Designing a nanobody against a HEAT-repeat protein

The target is a lyase containing HEAT-repeat protein from Enterobacteriaceae, or possibly one domain of it. Its site is mostly helical, combining aromatic and aliphatic side chains with several acidic ones.

Target sequence: MIKSTNVRRATAFAISVINDKATIPLLINLLKDPNGDVRNWAAFAININKYDNSDIRDCFVEMLQDKNEEVRIEAIIGLSYRKDKRVLSVLCDELKKNTVYDDIIEAAGELGDKTLLPVLDTMLYKFDDNEIITSAIDKLKRS

Starting nanobody: DVQLQASGGGSVQAGGSLRLSCVASQNILDRYVMGWYRQVPGSQRERVALIYKGYTGYAGSVEGRFTISRDNAKNSIYLQMNNLKPEDSAVYYCRAWYLGDYWGQGTQVTVSS

Residues are numbered sequentially along each chain, not by an antibody scheme. All structures and outcomes here are computed predictions, untested by experiment.

At the start, the nanobody's CDR2 lies against target F13, V17, W41 and F44, while CDR3 reaches target F44, I48, E74 and I77. In CDR1, R31 forms a salt bridge with target E106. Each step mutates the current lead, the best design so far, and is compared with it.

Problem: What happens with Y32N in CDR1 and G57F in CDR2?

Solution: Predicted affinity falls, and the starting design stays. Binder Y32 only grazes target E106, as G57 does target F13 and V17. The variant cannot be placed reliably on the target, and such faint contacts do not explain the loss.

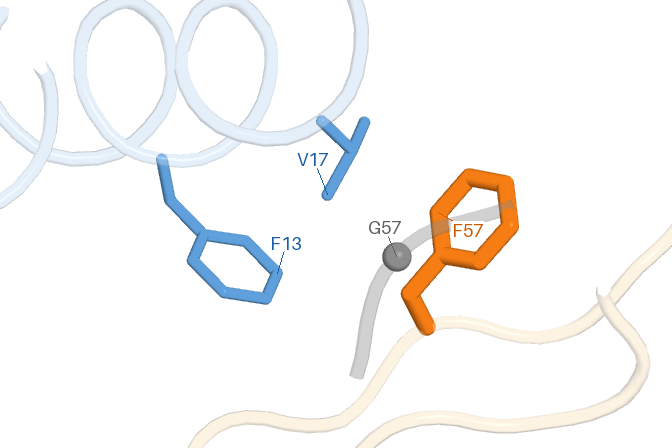
G57F beside target F13 and V17, with the old residue in gray, the new one in orange and the target's residues in blue. Each close-up shows one of several predicted models, with close polar atoms joined by dashes; the text counts only contacts that most of the models share.

Problem: How do Y52H and Y55D, both in CDR2, fare?

Solution: They lower predicted affinity and are dropped. Binder Y52 rests on target W41 and F44, and Y55 on target F13 and W41. Shrinking both rings may weaken this aromatic packing, but there is no dependable model of the new contacts.

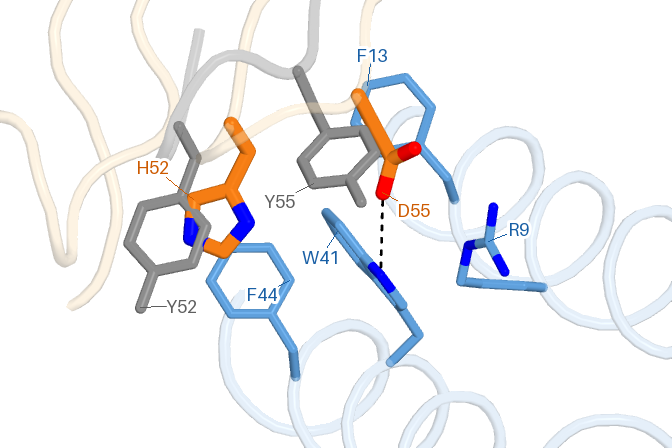
Y52H and Y55D with target R9, F13, W41 and F44.

Problem: What about Y52V and Y55E at the same positions?

Solution: Predicted affinity rises, and both mutations enter the current lead. Binder V52 touches target F13, W41 and F44, while E55 keeps contact with F13 and W41 and adds a salt bridge to target R9. Glutamate's extra length over aspartate may help, though neither mutation is tested alone. The nanobody also shifts: its R31 trades target E106 for E70 and E74, and its framework R47 loses hydrogen bonds to target S16 and N49.

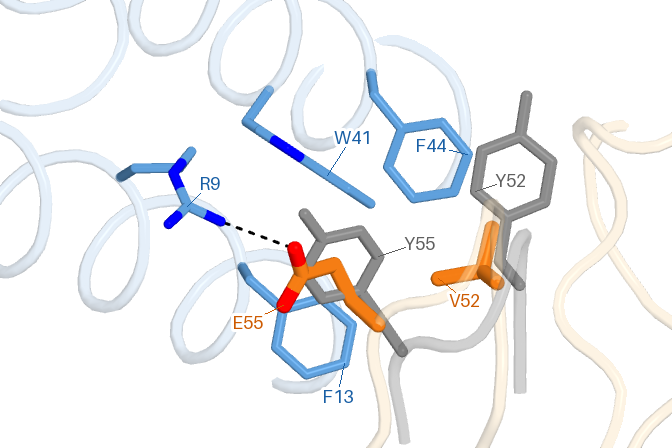
Y52V and Y55E with target R9, F13, W41 and F44.

Problem: What follows from V52Y in CDR2 with L99H in CDR3?

Solution: Predicted affinity falls sharply, leaving the lead unchanged. In the lead, V52 sits on the target's aromatic patch and L99 lies against target K50 and Y81. Polar histidine may replace leucine poorly, but the variant's placement is uncertain and the two effects cannot be separated.

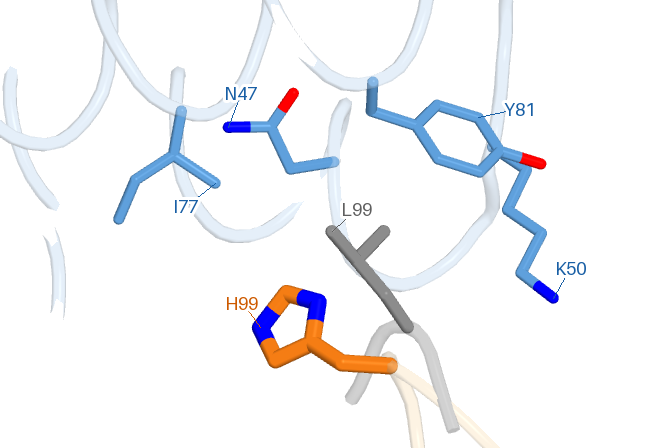
L99H, with the variant laid onto the earlier design's pose, near target N47, K50, I77 and Y81.

Problem: How does the lead respond to L50Y in CDR2 and Y98L in CDR3?

Solution: There is a large fall in predicted affinity, so neither is kept. Binder L50 touches target V17, while Y98 lies among target F44, I48 and I77 and hydrogen-bonds to N47 and E74. No reliable complex emerges, but a leucine side chain cannot make those bonds, which may contribute.

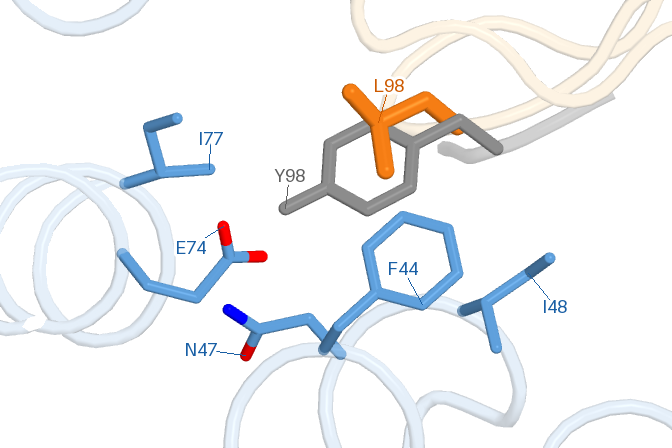
Y98L among target F44, N47, I48, E74 and I77.

Problem: And if Y98L is paired with R31K in CDR1?

Solution: Predicted affinity again falls steeply, and the lead stands. Its R31 forms salt bridges with target E70, E74 and D103, a network lysine might span less well. The new contacts are uncertain. Y98L appears in both this loss and the previous one, making it a suspect without isolating it.

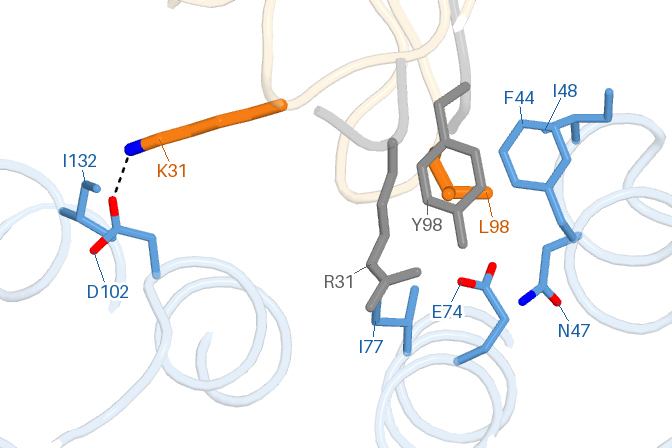
R31K and Y98L with target F44, N47, I48, E74, I77, D102 and I132.

Problem: What do V52Y in CDR2 and Y98K in CDR3 do together?

Solution: Predicted affinity rises, and both are carried forward. Binder K98 still touches target F44 and I48, replaces the hydrogen bond to E74 with a salt bridge, and bonds through its backbone to target K50. Lysine plausibly suits this spot because its hydrocarbon stem ends in a positive charge.

The restored Y52 covers target W41 and F44, so tyrosine is acceptable there in this setting. The nanobody shifts again, returning its R31 to target E106 and its R47 to the backbone of target S16.

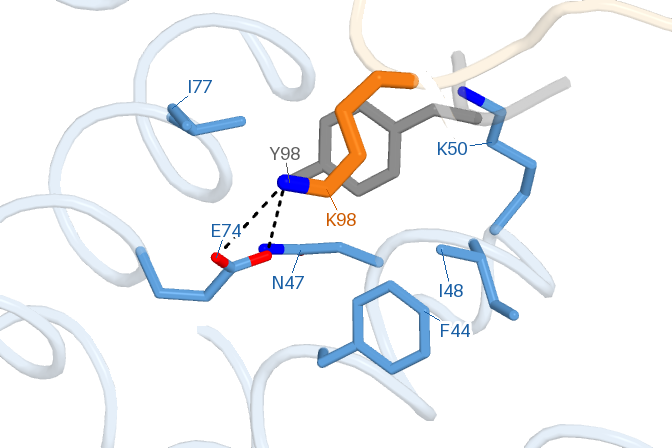
Y98K among target F44, N47, I48, K50, E74 and I77.

Problem: What is the effect of T56K in CDR2 with L99W in CDR3?

Solution: Predicted affinity falls, and the pair is set aside. Binder position 56 only brushes target F13 either way. W99 keeps leucine's contacts with target I77, Y81, E106, A107 and E110 and adds a hydrogen bond to D103. Binder K98 gains a salt bridge to target D103 but leaves F44, so the new polar contacts may not repay the lost packing.

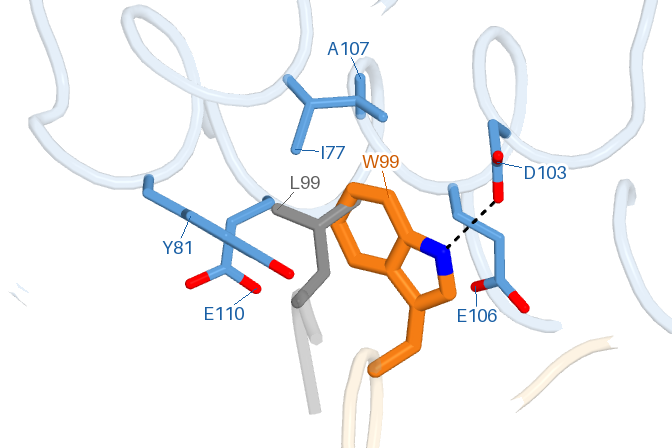
L99W against target I77, Y81, D103, E106, A107 and E110.

Problem: Where do Y52H in CDR2 and L99I in CDR3 take the design?

Solution: Predicted affinity falls a long way, and neither is adopted. Binder H52 still meets the aromatic patch, but I99 lacks leucine's contact with target Y81. Binder W97 loses its hydrogen bond to the backbone of target I48, and K98 leaves target F44 and I48. These losses may outweigh a new salt bridge from binder K53 to target E70.

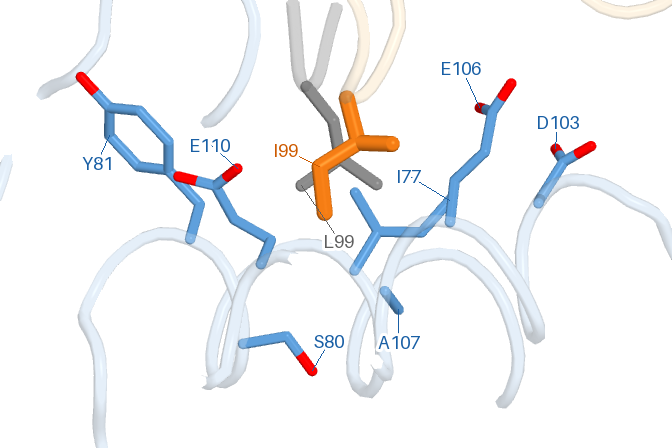
L99I against target I77, S80, Y81, D103, E106, A107 and E110.

Problem: What comes of R31N in CDR1 and W97L in CDR3?

Solution: The step brings a steep fall in predicted affinity and is discarded. Binder R31 pairs with target D103 and E106, while W97 rests on target I48 and hydrogen-bonds to its backbone. Asparagine lacks the charge and leucine lacks the ring's hydrogen-bond donor. Either could matter, though no trustworthy structure shows which.

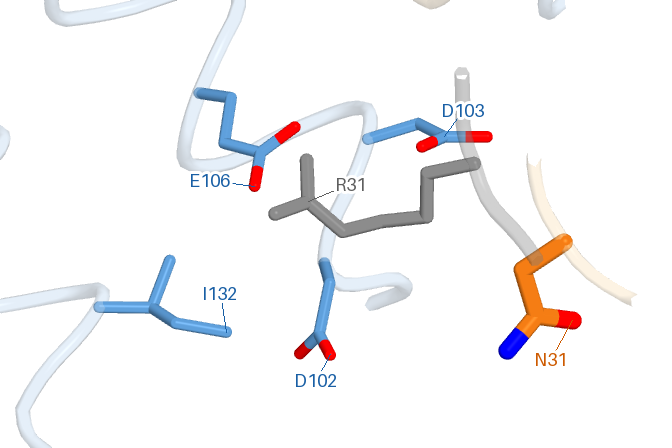
R31N near target D102, D103, E106 and I132.

Problem: How do K98Y and G100A, both in CDR3, compare with the lead?

Solution: Predicted affinity falls markedly, so K98 and G100 remain. Binder Y98 touches target N47, I48 and I77 but offers E74 a hydrogen bond in place of a salt bridge. G100 skims target E106, whereas A100 makes no consistent contact. The lost charge or a less flexible loop could be responsible.

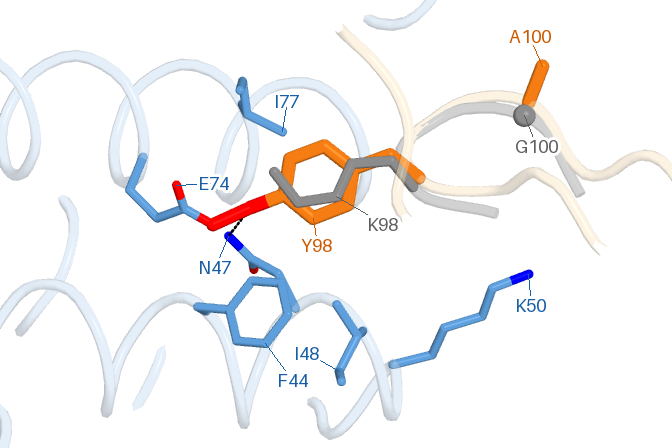
K98Y and G100A with target F44, N47, I48, K50, E74 and I77.

Problem: What results from V33F in CDR1 and G57S in CDR2?

Solution: Predicted affinity falls heavily, and both are left behind. Binder V33 touches target F44; F33 touches F44 and I48, and S57 settles against target F13. Meanwhile binder K98 moves off F44 and I48 toward target I77 and D103, suggesting that the larger ring competes for its space.

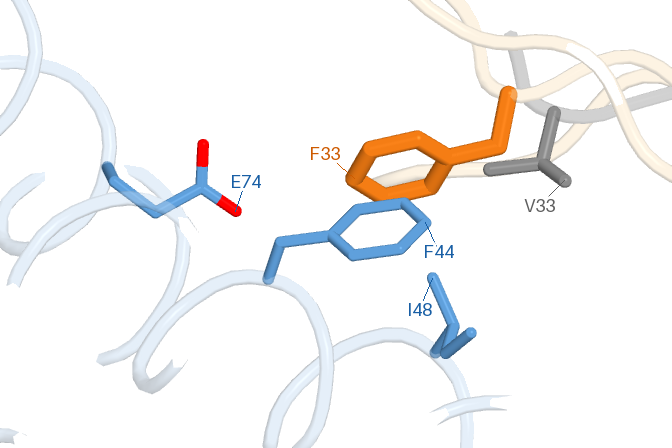
V33F beside target F44, I48 and E74.

Problem: What do the CDR2 mutations T56D and Y58F bring?

Solution: Predicted affinity rises, and both join the current lead. Before and after, binder position 56 only grazes target F13, and position 58 only grazes target V17. The step adds a negative charge and removes a hydroxyl at the rim of the interface, but the contacts do not explain the gain.

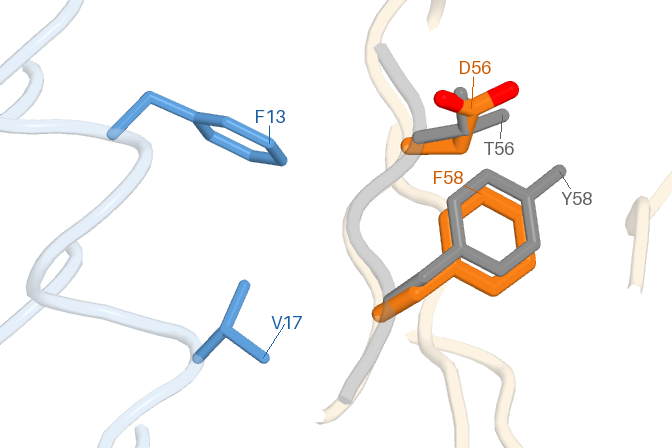
T56D and Y58F near target F13 and V17.

Problem: How does Y52H in CDR2 fare alongside L99M in CDR3?

Solution: Predicted affinity falls far below that of the lead, which is retained. Binder H52 keeps target W41 but loses F44, and M99 loses target Y81. As with Y52H and L99I, binder W97 gives up its bond to target I48, and K98 leaves F44 and I48. Either the shared histidine or the replacement of leucine could drive this pattern.

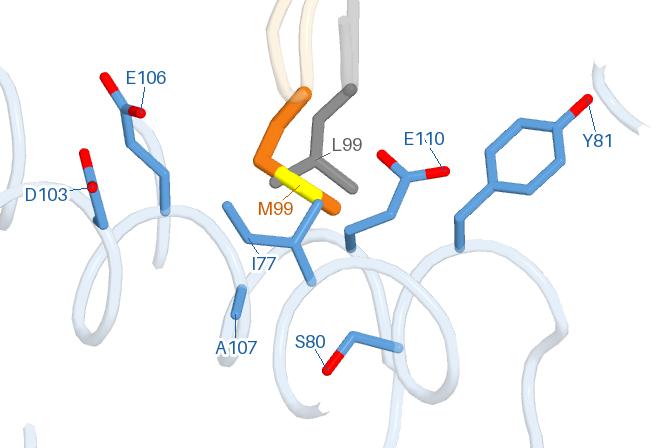
L99M against target I77, S80, Y81, D103, E106, A107 and E110.

Problem: What happens with Y52W and D56N in CDR2?

Solution: Predicted affinity falls, so Y52 and D56 stay. Binder W52 meets target W41 and F44 as tyrosine does, and N56 remains at the fringe of target F13. Binder V33 loses contact with target I48. The bulkier ring or the missing charge may matter, but the contacts say little.

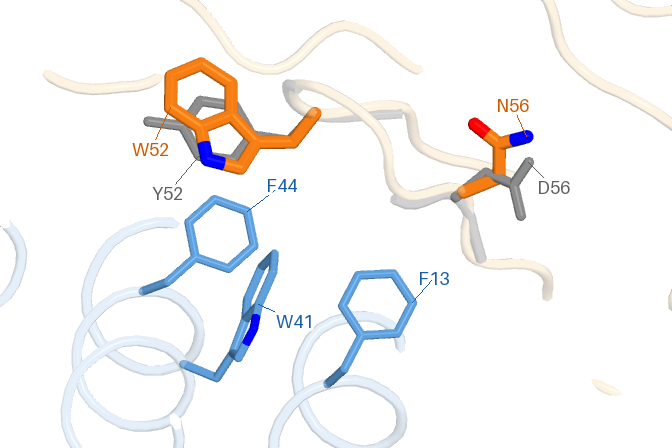
Y52W and D56N with target F13, W41 and F44.

Problem: What is the effect of Y52L and E55V in CDR2?

Solution: Predicted affinity falls sharply, and the lead is unchanged. Binder Y52 and E55 together cover target F13, W41 and F44. The variant has no reliable placement, but the result suggests that hydrophobic character alone does not satisfy this patch.

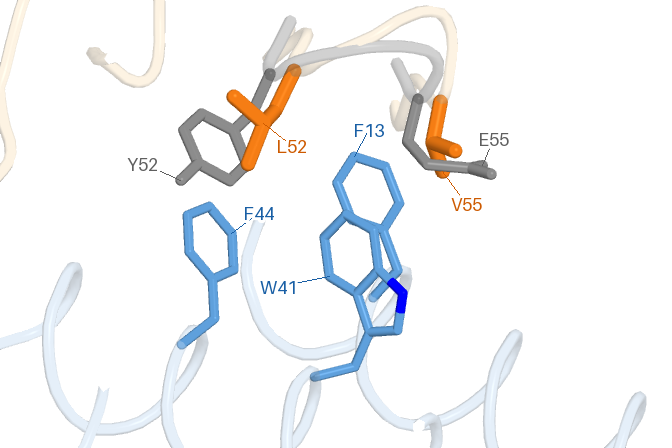
Y52L and E55V with target F13, W41 and F44.

The best design overall carries Y55E, T56D, Y58F and Y98K, with position 52 back at its original tyrosine. Its predicted affinity is far above the starting design's, and its interface is modelled with confidence.

Final nanobody: DVQLQASGGGSVQAGGSLRLSCVASQNILDRYVMGWYRQVPGSQRERVALIYKGEDGFAGSVEGRFTISRDNAKNSIYLQMNNLKPEDSAVYYCRAWKLGDYWGQGTQVTVSS

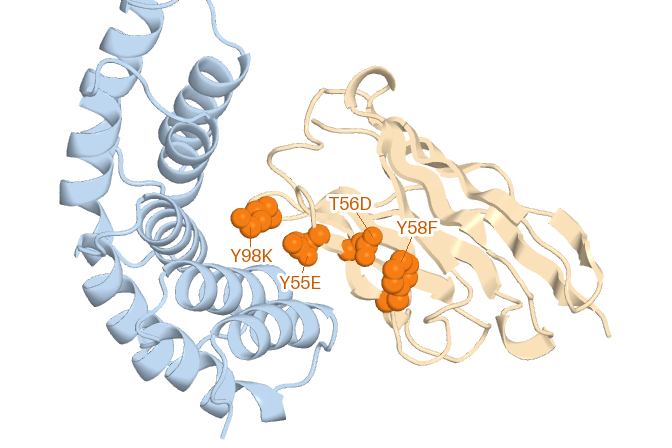
The whole final complex, with the target in pale blue, the binder in pale orange and the side chains that differ from the start as orange spheres.

What does this target want from a binder? In CDR3, the predictions favor tryptophan at 97 against target I48, lysine at 98 reaching past target F44 and I48 to E74, and leucine at 99 against target I77 and Y81. In CDR1, they favor arginine at 31 facing the acidic residues around target E106, Y32 bonding to that same glutamate, and a compact valine at 33. Binder R47 and L50 hold the region around target V17.

On the target's aromatic patch of F13, W41 and F44, the favored pair is binder Y52 and E55, although V52 also appears in an improved design. D56 and F58 are favored together at the rim, for unclear reasons.

Because the mutations come in pairs, the warnings are tentative. The predictions disfavor designs with histidine at 52, leucine at 98, or the replacements tried for R31 and L99. They also argue against changes that draw binder K98 away from target F44, even when new contacts form elsewhere.